# Tuning a minibinder against an archaeal oxidase-family protein

Our starting design is a helical, 94-residue minibinder lying against an archaeal pyridoxamine 5'-phosphate oxidase N-terminal domain-containing protein. All structures here are computed, and every statement about binding comes from a prediction, not a measurement.

Target sequence: MEGKFISLITYTKKGDPIATQVWFVEKEEKIYFVTTQKRYKIRRIRNNQNVKITRASMRGKPKGKYIDGITRILSDEEFKSIVKLFRKKYRMFKMMFKEDQEGEKKVFCIEITLK

Starting binder: DVREDLIRRFPEERATLEEAFGEPLREHRAGKFTEDGADEFLSFIATFLRDHGGDYSREELRDLYRRVLRELPKKLSAEEEAAYLAYFDREIAN

This is the structural model for those sequences.
């Protein structure tokens, strides 16, 4: 999966799909993205681990068919091994997502297993 | 300029804003990075405004984002600007 953005569909409690564009990295056939405690994405994923993803531009429409996936929230230890991939791919990752934050600013890494 | 305005509005974030407007944007002005680099910067600005803009209305934050778009070294078409504003609207809402 190439490019710097995917379109990520998460679901509300009522089952409504919400599409957002996020940065991602790929490792060993899995896709990873990050979010924070205060964002609606993390709450939706905790309630419903099913997602859909596809390639996207920041500005626009999805570039292919959506693929089903299942999310898992990584532990802090697991995130440490992935954070380096984000820093290599995105020069501004460090400025946007600060490590060791607590509360509403806490950063989570979400693993997506595609099916 | 919008850089100075943002630093004035968010003085505790001065170091972060100076870094964001420095090397990444300088490389864009020099023609050294692609559209992906501009998108990375604009994604950061949207997240920054969402995270730190609690004292501002969504419309005020949207106007600030529009100013960032209009002050980029490369001029955007109206269609491009609208697309980035739509991205901002999704970020601030989600």
């Amino acid at each position: 999966m190439e490019g710097k953005f995917i379109s990520l569909i998460t679901y509300t409690k009522k089952g409504d799909p919400i599409a957002t564009q996020v940065w991602f990295v790929e490792k060993e056939e899995k896709i990873y993205f990050v979010t924070t405690q205060k964002r609606y994405k993390i709450r939706r994923i905790r309630n419903n681990q099913n997602v859909k993803i596809t390639r996207a531009s920041m500005r626009g429409k999805p570039k292919g068919k959506y693929i089903d996936g299942i999310t898992r929230i990584l532990s802090d230890e697991e995130f440490k091994s992935i954070v380096k991939l984000f820093r290599k791919k995105y020069r501004m990752f460090k400025m946007m997502f600060k490590e060791d934050q607590e509360g509403e600013k806490k950063v989570f890494c979400i693993e997506i297993t595609l099916k | 300029d919008v850089r100075e305005d943002l630093i004035r509005r968010f003085p505790e974030e001065r170091a972060t804003l100076e870094e964001a407007f420095g090397e990444p944007l300088r490389e864009h002005r020099a023609g050294k990075f692609t559209e992906d680099g501009a998108d990375e910067f604009l994604s950061f600005i949207a997240t920054f405004l969402r995270d730190h803009g609690g004292d501002y209305s969504r419309e005020e934050l949207r106007d600030l984002y529009r100013r960032v778009l209009r002050e980029l070294p490369k001029k955007l078409s109206a269609e491009e600007e609208a697309a980035y504003l739509a991205y901002f609207d999704r970020e601030i809402a989600n």

The binder's third helix runs across the site, with Phe44 against the target's Met92, Met95 and Met96, and Glu40 hydrogen-bonded to the target backbone at Arg91 and Met92. Helix 2 flanks those methionines, while helix 5 meets the target's Met58 and Arg59.

Each step alters the parent sequence, the best design so far. Residues are the binder's unless marked as the target's.

## Step 1: What does Glu23→Ile + Glu27→Asp + Glu35→Arg do?

Prediction: It is expected to help. Glu23 only grazed target Arg91, whereas Ile23 rests on target Met92, plausibly a good match of two nonpolar side chains. Asp27 keeps the salt bridge to target Arg91. Arg35 trades a bridge to target Arg59 for a like-charge neighbor, so it may be merely tolerated. All three enter the parent sequence.

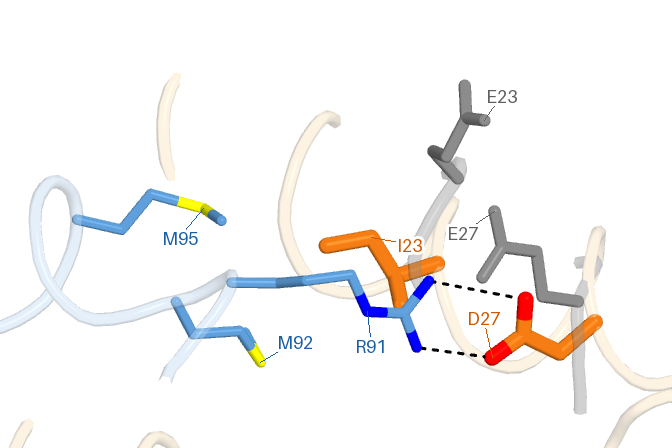
Glu23→Ile and Glu27→Asp beside target Arg91, Met92 and Met95, with old side chains gray, new ones orange and target residues blue. Here and below, any dashes link polar atoms that lie close in one sampled model; the discussion ignores those that don't recur across predictions.

## Step 2: How does Arg35→His + Phe41→Tyr + Glu91→Val fare?

Prediction: The complex is predicted to be strongly destabilized. His35 settles against target Arg59, and Tyr41 still meets target Met92. Uncharged Val91, however, gives up the salt bridge to target Arg39, and backbone hydrogen bonds to target Lys38 and Tyr40 vanish, possibly loosening that edge.

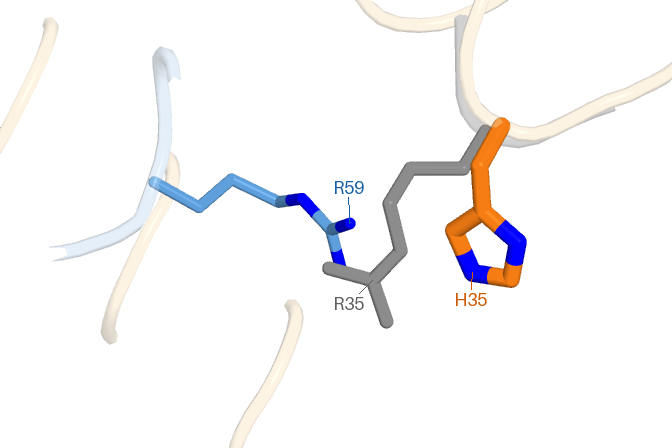
Arg35→His beside target Arg59.

## Step 3: What about Arg50→Trp + Ala83→Tyr + Arg90→Glu?

Prediction: Expect a much weaker binder. Trp50 removes a positive charge near target Lys38 and Arg39, Tyr83 adds contact with target Met58, and Glu90 swaps a hydrogen bond to target Gln21 for a bridge to target Arg59. Losses elsewhere, including Glu91's bridge, may outweigh these gains.

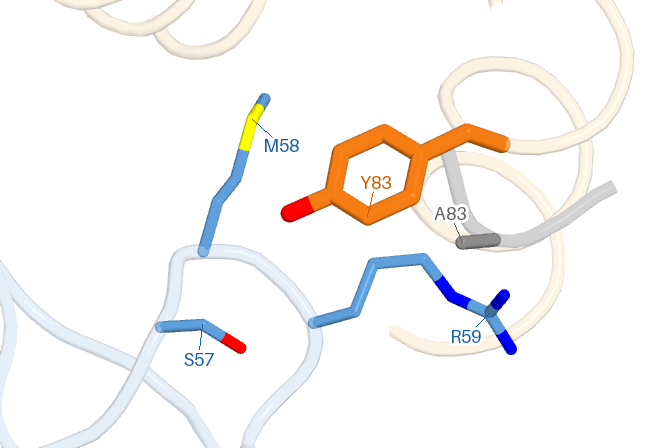
Ala83→Tyr near target Met58 and Arg59.

## Step 4: Where does Glu13→Gln + Ala20→Phe + Arg90→Ala lead?

Prediction: Predicted affinity is far lower. Gln13 loses a faint contact with target Lys98, and Phe20, despite its size, only brushes target Met92. Ala90 cannot hydrogen-bond to target Gln21, and Asp51 lets go of target Lys38 and Arg39. These polar losses may explain the drop.

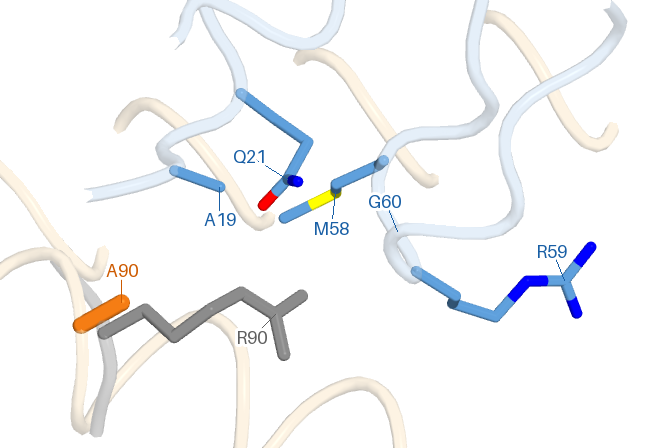
Arg90→Ala near target Ala19 and Gln21.

## Step 5: What follows from Asp39→Glu + Tyr87→Leu + Arg90→Met?

Prediction: This is expected to hurt badly. Glu39 keeps its contacts with target Phe5 and Met58, but Leu87 no longer reaches that methionine, and Met90 drops the hydrogen bond to target Gln21. Helix 5 seems less well anchored.

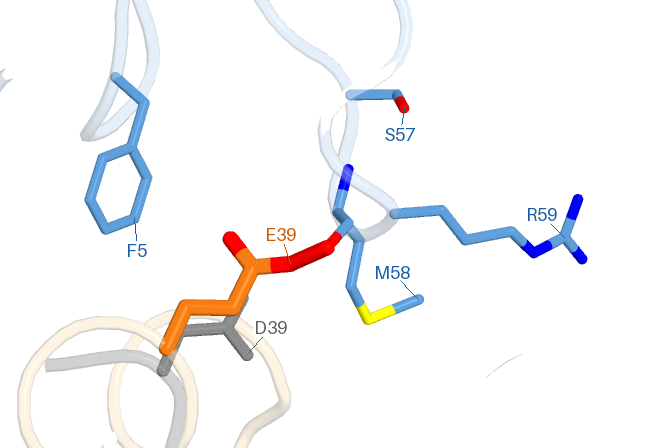
Asp39→Glu beside target Phe5 and Met58.

## Step 6: How does Thr16→Ile + Ser43→Gly + Phe44→His play out?

Prediction: A far weaker binder is expected. No reliable binding arrangement emerges, so only the old contacts offer clues. Thr16 was peripheral, but glycine removes Ser43's hydrogen bond to target Trp23, and histidine brings polarity to the position facing the target's methionines.

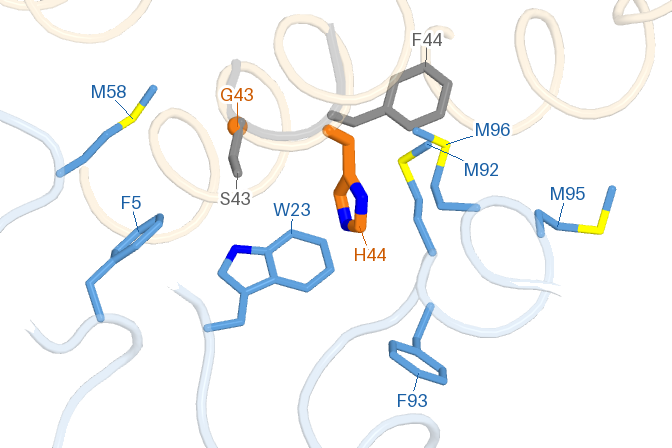
Phe44→His and Ser43→Gly near target Trp23, Met92, Met95 and Met96.

## Step 7: What comes of Asp36→Gln + Glu91→Trp?

Prediction: The pair is predicted to destabilize the complex greatly. Gln36 makes fuller contact with target Lys4, and Trp91 lies against target Arg39. That contact may be a poor replacement for Glu91's salt bridge, and hydrogen bonds to target Lys38 and Gln21 also disappear.

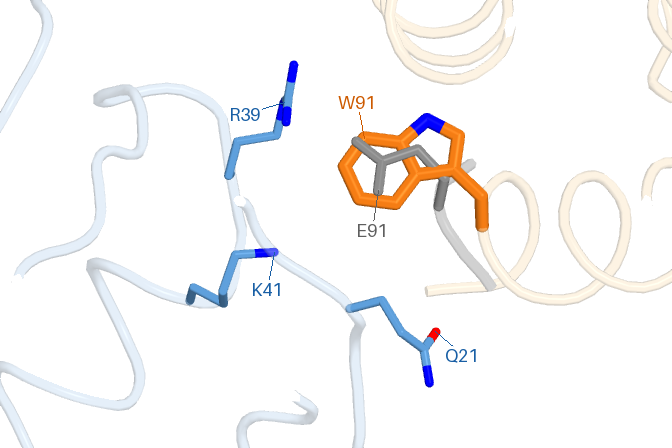
Glu91→Trp near target Arg39 and Lys41.

## Step 8: What is the effect of Glu18→Arg + Ile23→Met + Thr47→Leu?

Prediction: Predicted affinity is lower. Position 18 stays off the interface, Met23 adds contact with target Arg91, and Leu47 extends from target Met96 to Arg39. Glu91 meanwhile loses its bridge to that arginine, perhaps because the larger leucine disturbs it.

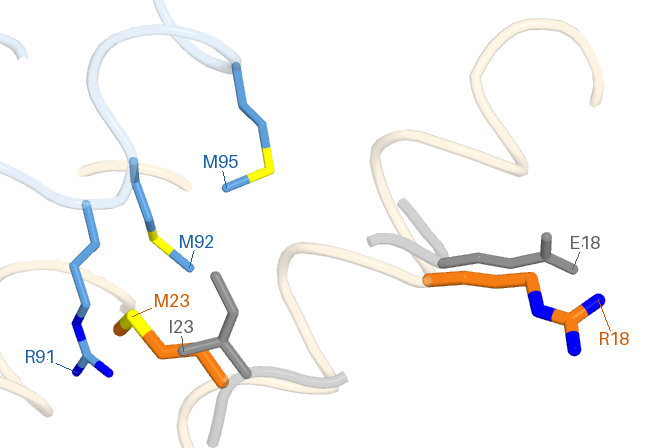
Ile23→Met and Glu18→Arg, with target Arg91, Met92 and Met95.

## Step 9: How does Asp27→Gln + Glu80→Gln + Tyr87→Arg compare?

Prediction: It is expected to hurt severely. The model cannot place this binder with confidence. The glutamines remove charges that paired with target Arg91 and Arg59, and arginine replaces a ring that lay on target Met58. Making the binder more positive probably suits this basic surface poorly.

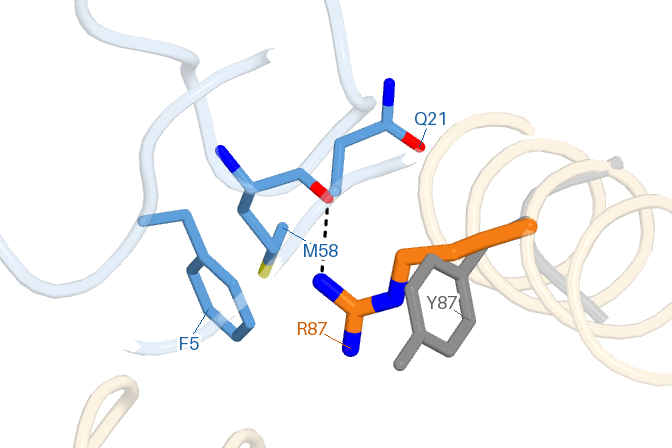
Tyr87→Arg near target Gln21 and Met58.

## Step 10: What happens with Ser43→Asn + Thr47→Ile?

Prediction: This variant is expected to bind much more weakly. Asn43 still hydrogen-bonds to target Trp23 but no longer nestles against it, while Ile47 keeps contact with target Met96. Contacts with target Met58, Gln21 and Thr20 are lost elsewhere, suggesting that extra bulk shifts the binder.

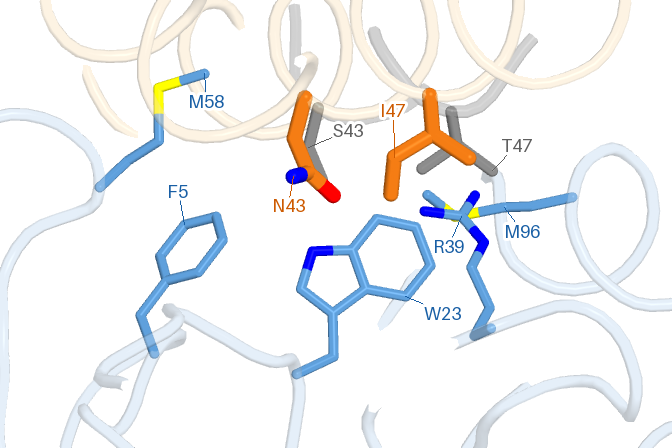
Ser43→Asn and Thr47→Ile near target Phe5, Trp23 and Met96.

## Step 11: What does Asp27→Glu + Phe44→Ile bring?

Prediction: Predicted affinity falls sharply. Glu27 keeps the charge but loses the bridge to target Arg91. Ile44 gains target Trp23 and gives up Met95, while Glu40 loses several contacts, including its bond to the target's Arg91 backbone. A branched side chain may fit less well than the flat ring.

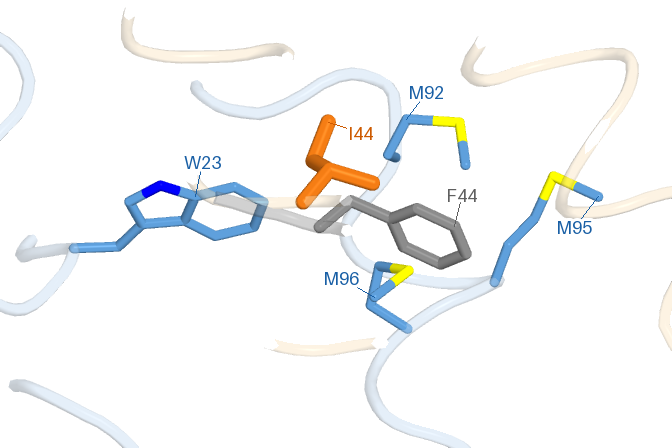
Phe44→Ile among target Trp23, Met92, Met95 and Met96.

## Step 12: How does Glu19→Trp + Phe44→Tyr + Thr47→Ile turn out?

Prediction: A large destabilization is predicted. Trp19 adds target Met92 to its contacts, and Tyr44 and Ile47 keep their methionine partners, which does little to explain the result. Lost links from Asp51 to target Lys38 and Glu91 to target Arg39 may matter more.

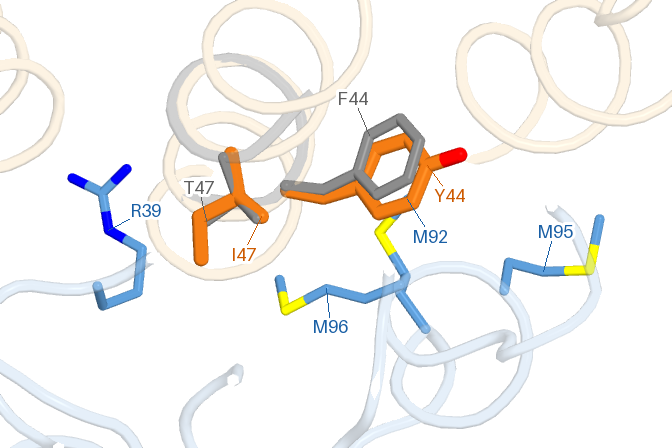
Phe44→Tyr and Thr47→Ile near target Met92, Met95 and Met96.

## Step 13: What about Ser43→Ala + Asn94→Trp?

Prediction: The pair is expected to hurt. Ala43 still touches target Phe5 and Trp23 but has no hydroxyl for hydrogen bonding. Trp94 finds target Ile18, abandoning Thr20 and the hydrogen bonds to Tyr40 and Arg44. The new nonpolar contact apparently does not repay those losses.

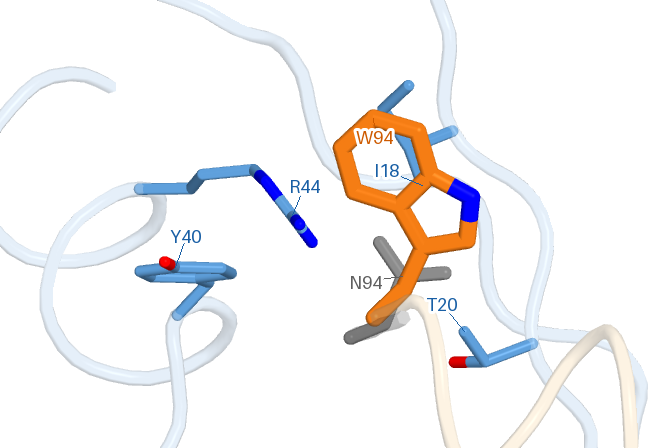
Asn94→Trp near target Ile18, Thr20, Tyr40 and Arg44.

## Step 14: Where does Glu80→Asp + Ala83→Met + Tyr87→Phe take us?

Prediction: A weaker binder is expected. Asp80 preserves the bridge to target Arg59, and Met83 reaches target Met58, while Phe87 stays on that methionine but leaves target Gln21. Helix 3 loses contacts with target Phe5, Trp23 and Met58, perhaps nudged aside by the larger residue at 83.

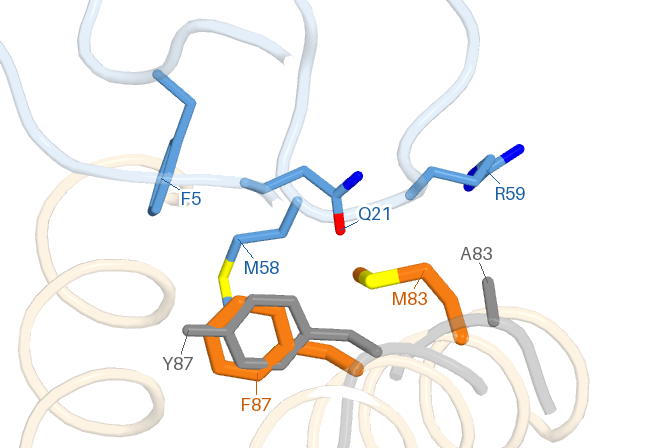
Tyr87→Phe and Ala83→Met near target Gln21, Met58 and Arg59.

## Step 15: What results from Arg35→Asn + Glu40→Lys?

Prediction: Predicted affinity is much lower. Asn35 removes a like charge beside target Arg59. Lys40 keeps only the contact with target Tyr90, forfeiting the salt bridge to target Lys4 and both backbone hydrogen bonds. Lysine cannot accept such bonds as a carboxylate does, making it the likelier cause.

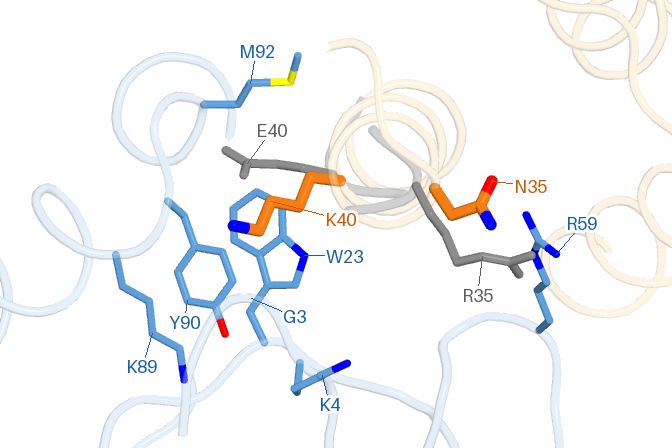
Glu40→Lys and Arg35→Asn, with target Lys4, Arg59, Tyr90 and Met92.

## Step 16: How does Arg35→Gln + Asp51→Glu + Tyr65→Val fare?

Prediction: These substitutions are expected to hurt considerably. Gln35 and Val65 make no lasting target contact. Glu51 keeps the backbone bond to target Lys38 but exchanges the bridge to target Arg39 for contact with Lys105, and Asn94 loses its bond to target Tyr40. Shrinking Tyr65 might also unsettle the binder's fold.

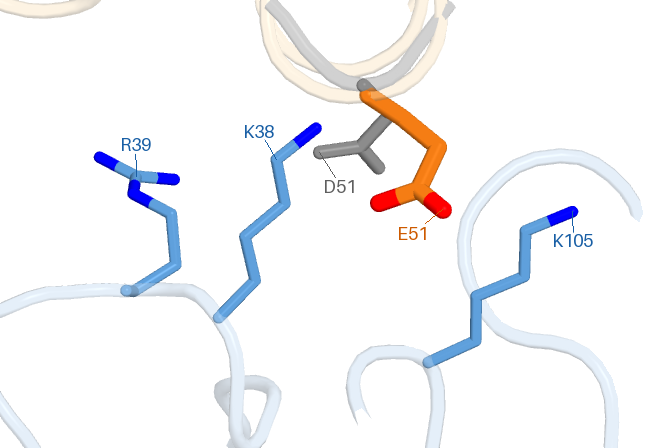
Asp51→Glu near target Lys38, Arg39 and Lys105.

## Step 17: What does Ile23→Phe + Phe44→Val do?

Prediction: It is predicted to destabilize the complex. Phe23 adds contact with target Arg91, but Asp27's bridge to that arginine breaks, as does Asp51's to target Arg39. Val44 touches the same target methionines plus Trp23, though it probably fills the space less fully.

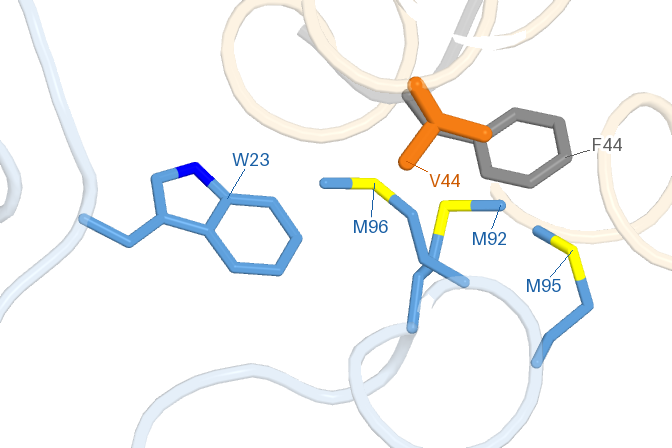
Phe44→Val among target Trp23, Met92, Met95 and Met96.

## Step 18: What comes of Arg50→Ala + His52→Asn?

Prediction: This variant is expected to be a stronger binder. Ala50 removes a positive charge beside target Lys38 and Arg39, and Asn52 hydrogen-bonds to target Lys105 where histidine had no stable partner. Glu91 also gains a backbone bond to target Arg39. Reduced repulsion may contribute, but tryptophan removed the same charge in step 3 without rescuing that variant, so size or accompanying substitutions may matter too. Both changes are kept.

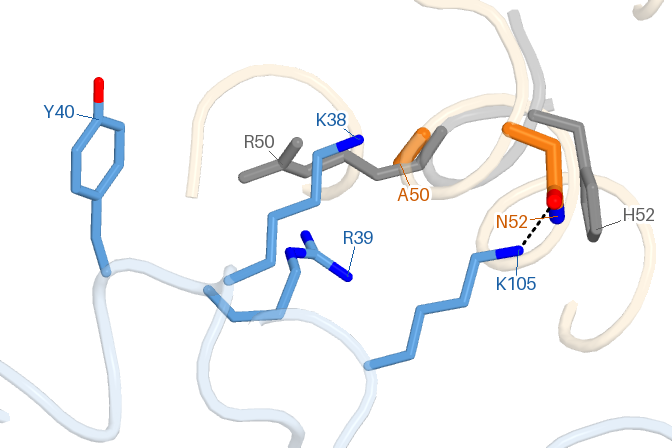
Arg50→Ala and His52→Asn near target Lys38, Arg39 and Lys105.

## The resulting design

The best design combines steps 1 and 18. Its interface is confidently modelled, and its predicted affinity is far higher than the starting binder's.

Final binder: DVREDLIRRFPEERATLEEAFGIPLRDHRAGKFTRDGADEFLSFIATFLADNGGDYSREELRDLYRRVLRELPKKLSAEEEAAYLAYFDREIAN

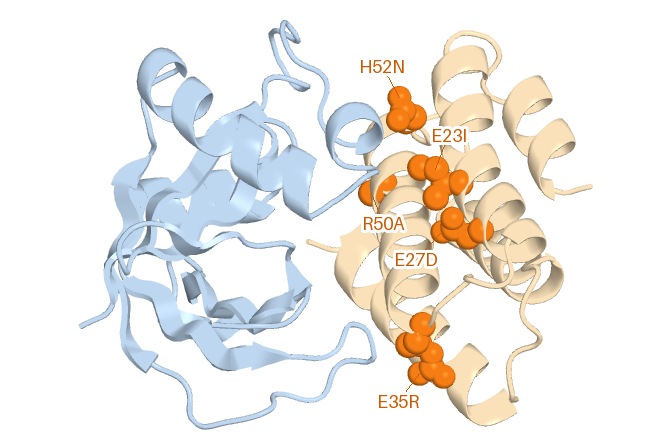
The whole final complex, with the target pale blue, the binder pale orange and side chains that differ from the start as orange spheres.

## What this target wants

The predictions favor a nonpolar center: Phe44, Phe41 and Ile23 against the target's Met92 patch, and Tyr84 and Tyr87 against target Met58. Compact Ser43 and Thr47 suit target Trp23 and Met96, respectively.

Around that center, they favor acids facing the target's positive charges: Glu40 at Lys4 and the nearby backbone, Asp27 at Arg91, Glu80 at Arg59 and Glu91 at Arg39. Arg90, Asp51, Asn52 and Asn94 supply hydrogen bonds, alongside a small, neutral residue at 50.

They disfavor reversing Glu40's charge, replacing Phe44, enlarging positions 43, 47 or 83, and trading polar anchors for nonpolar bulk. Since every step changes several residues, these single-position preferences remain inferences.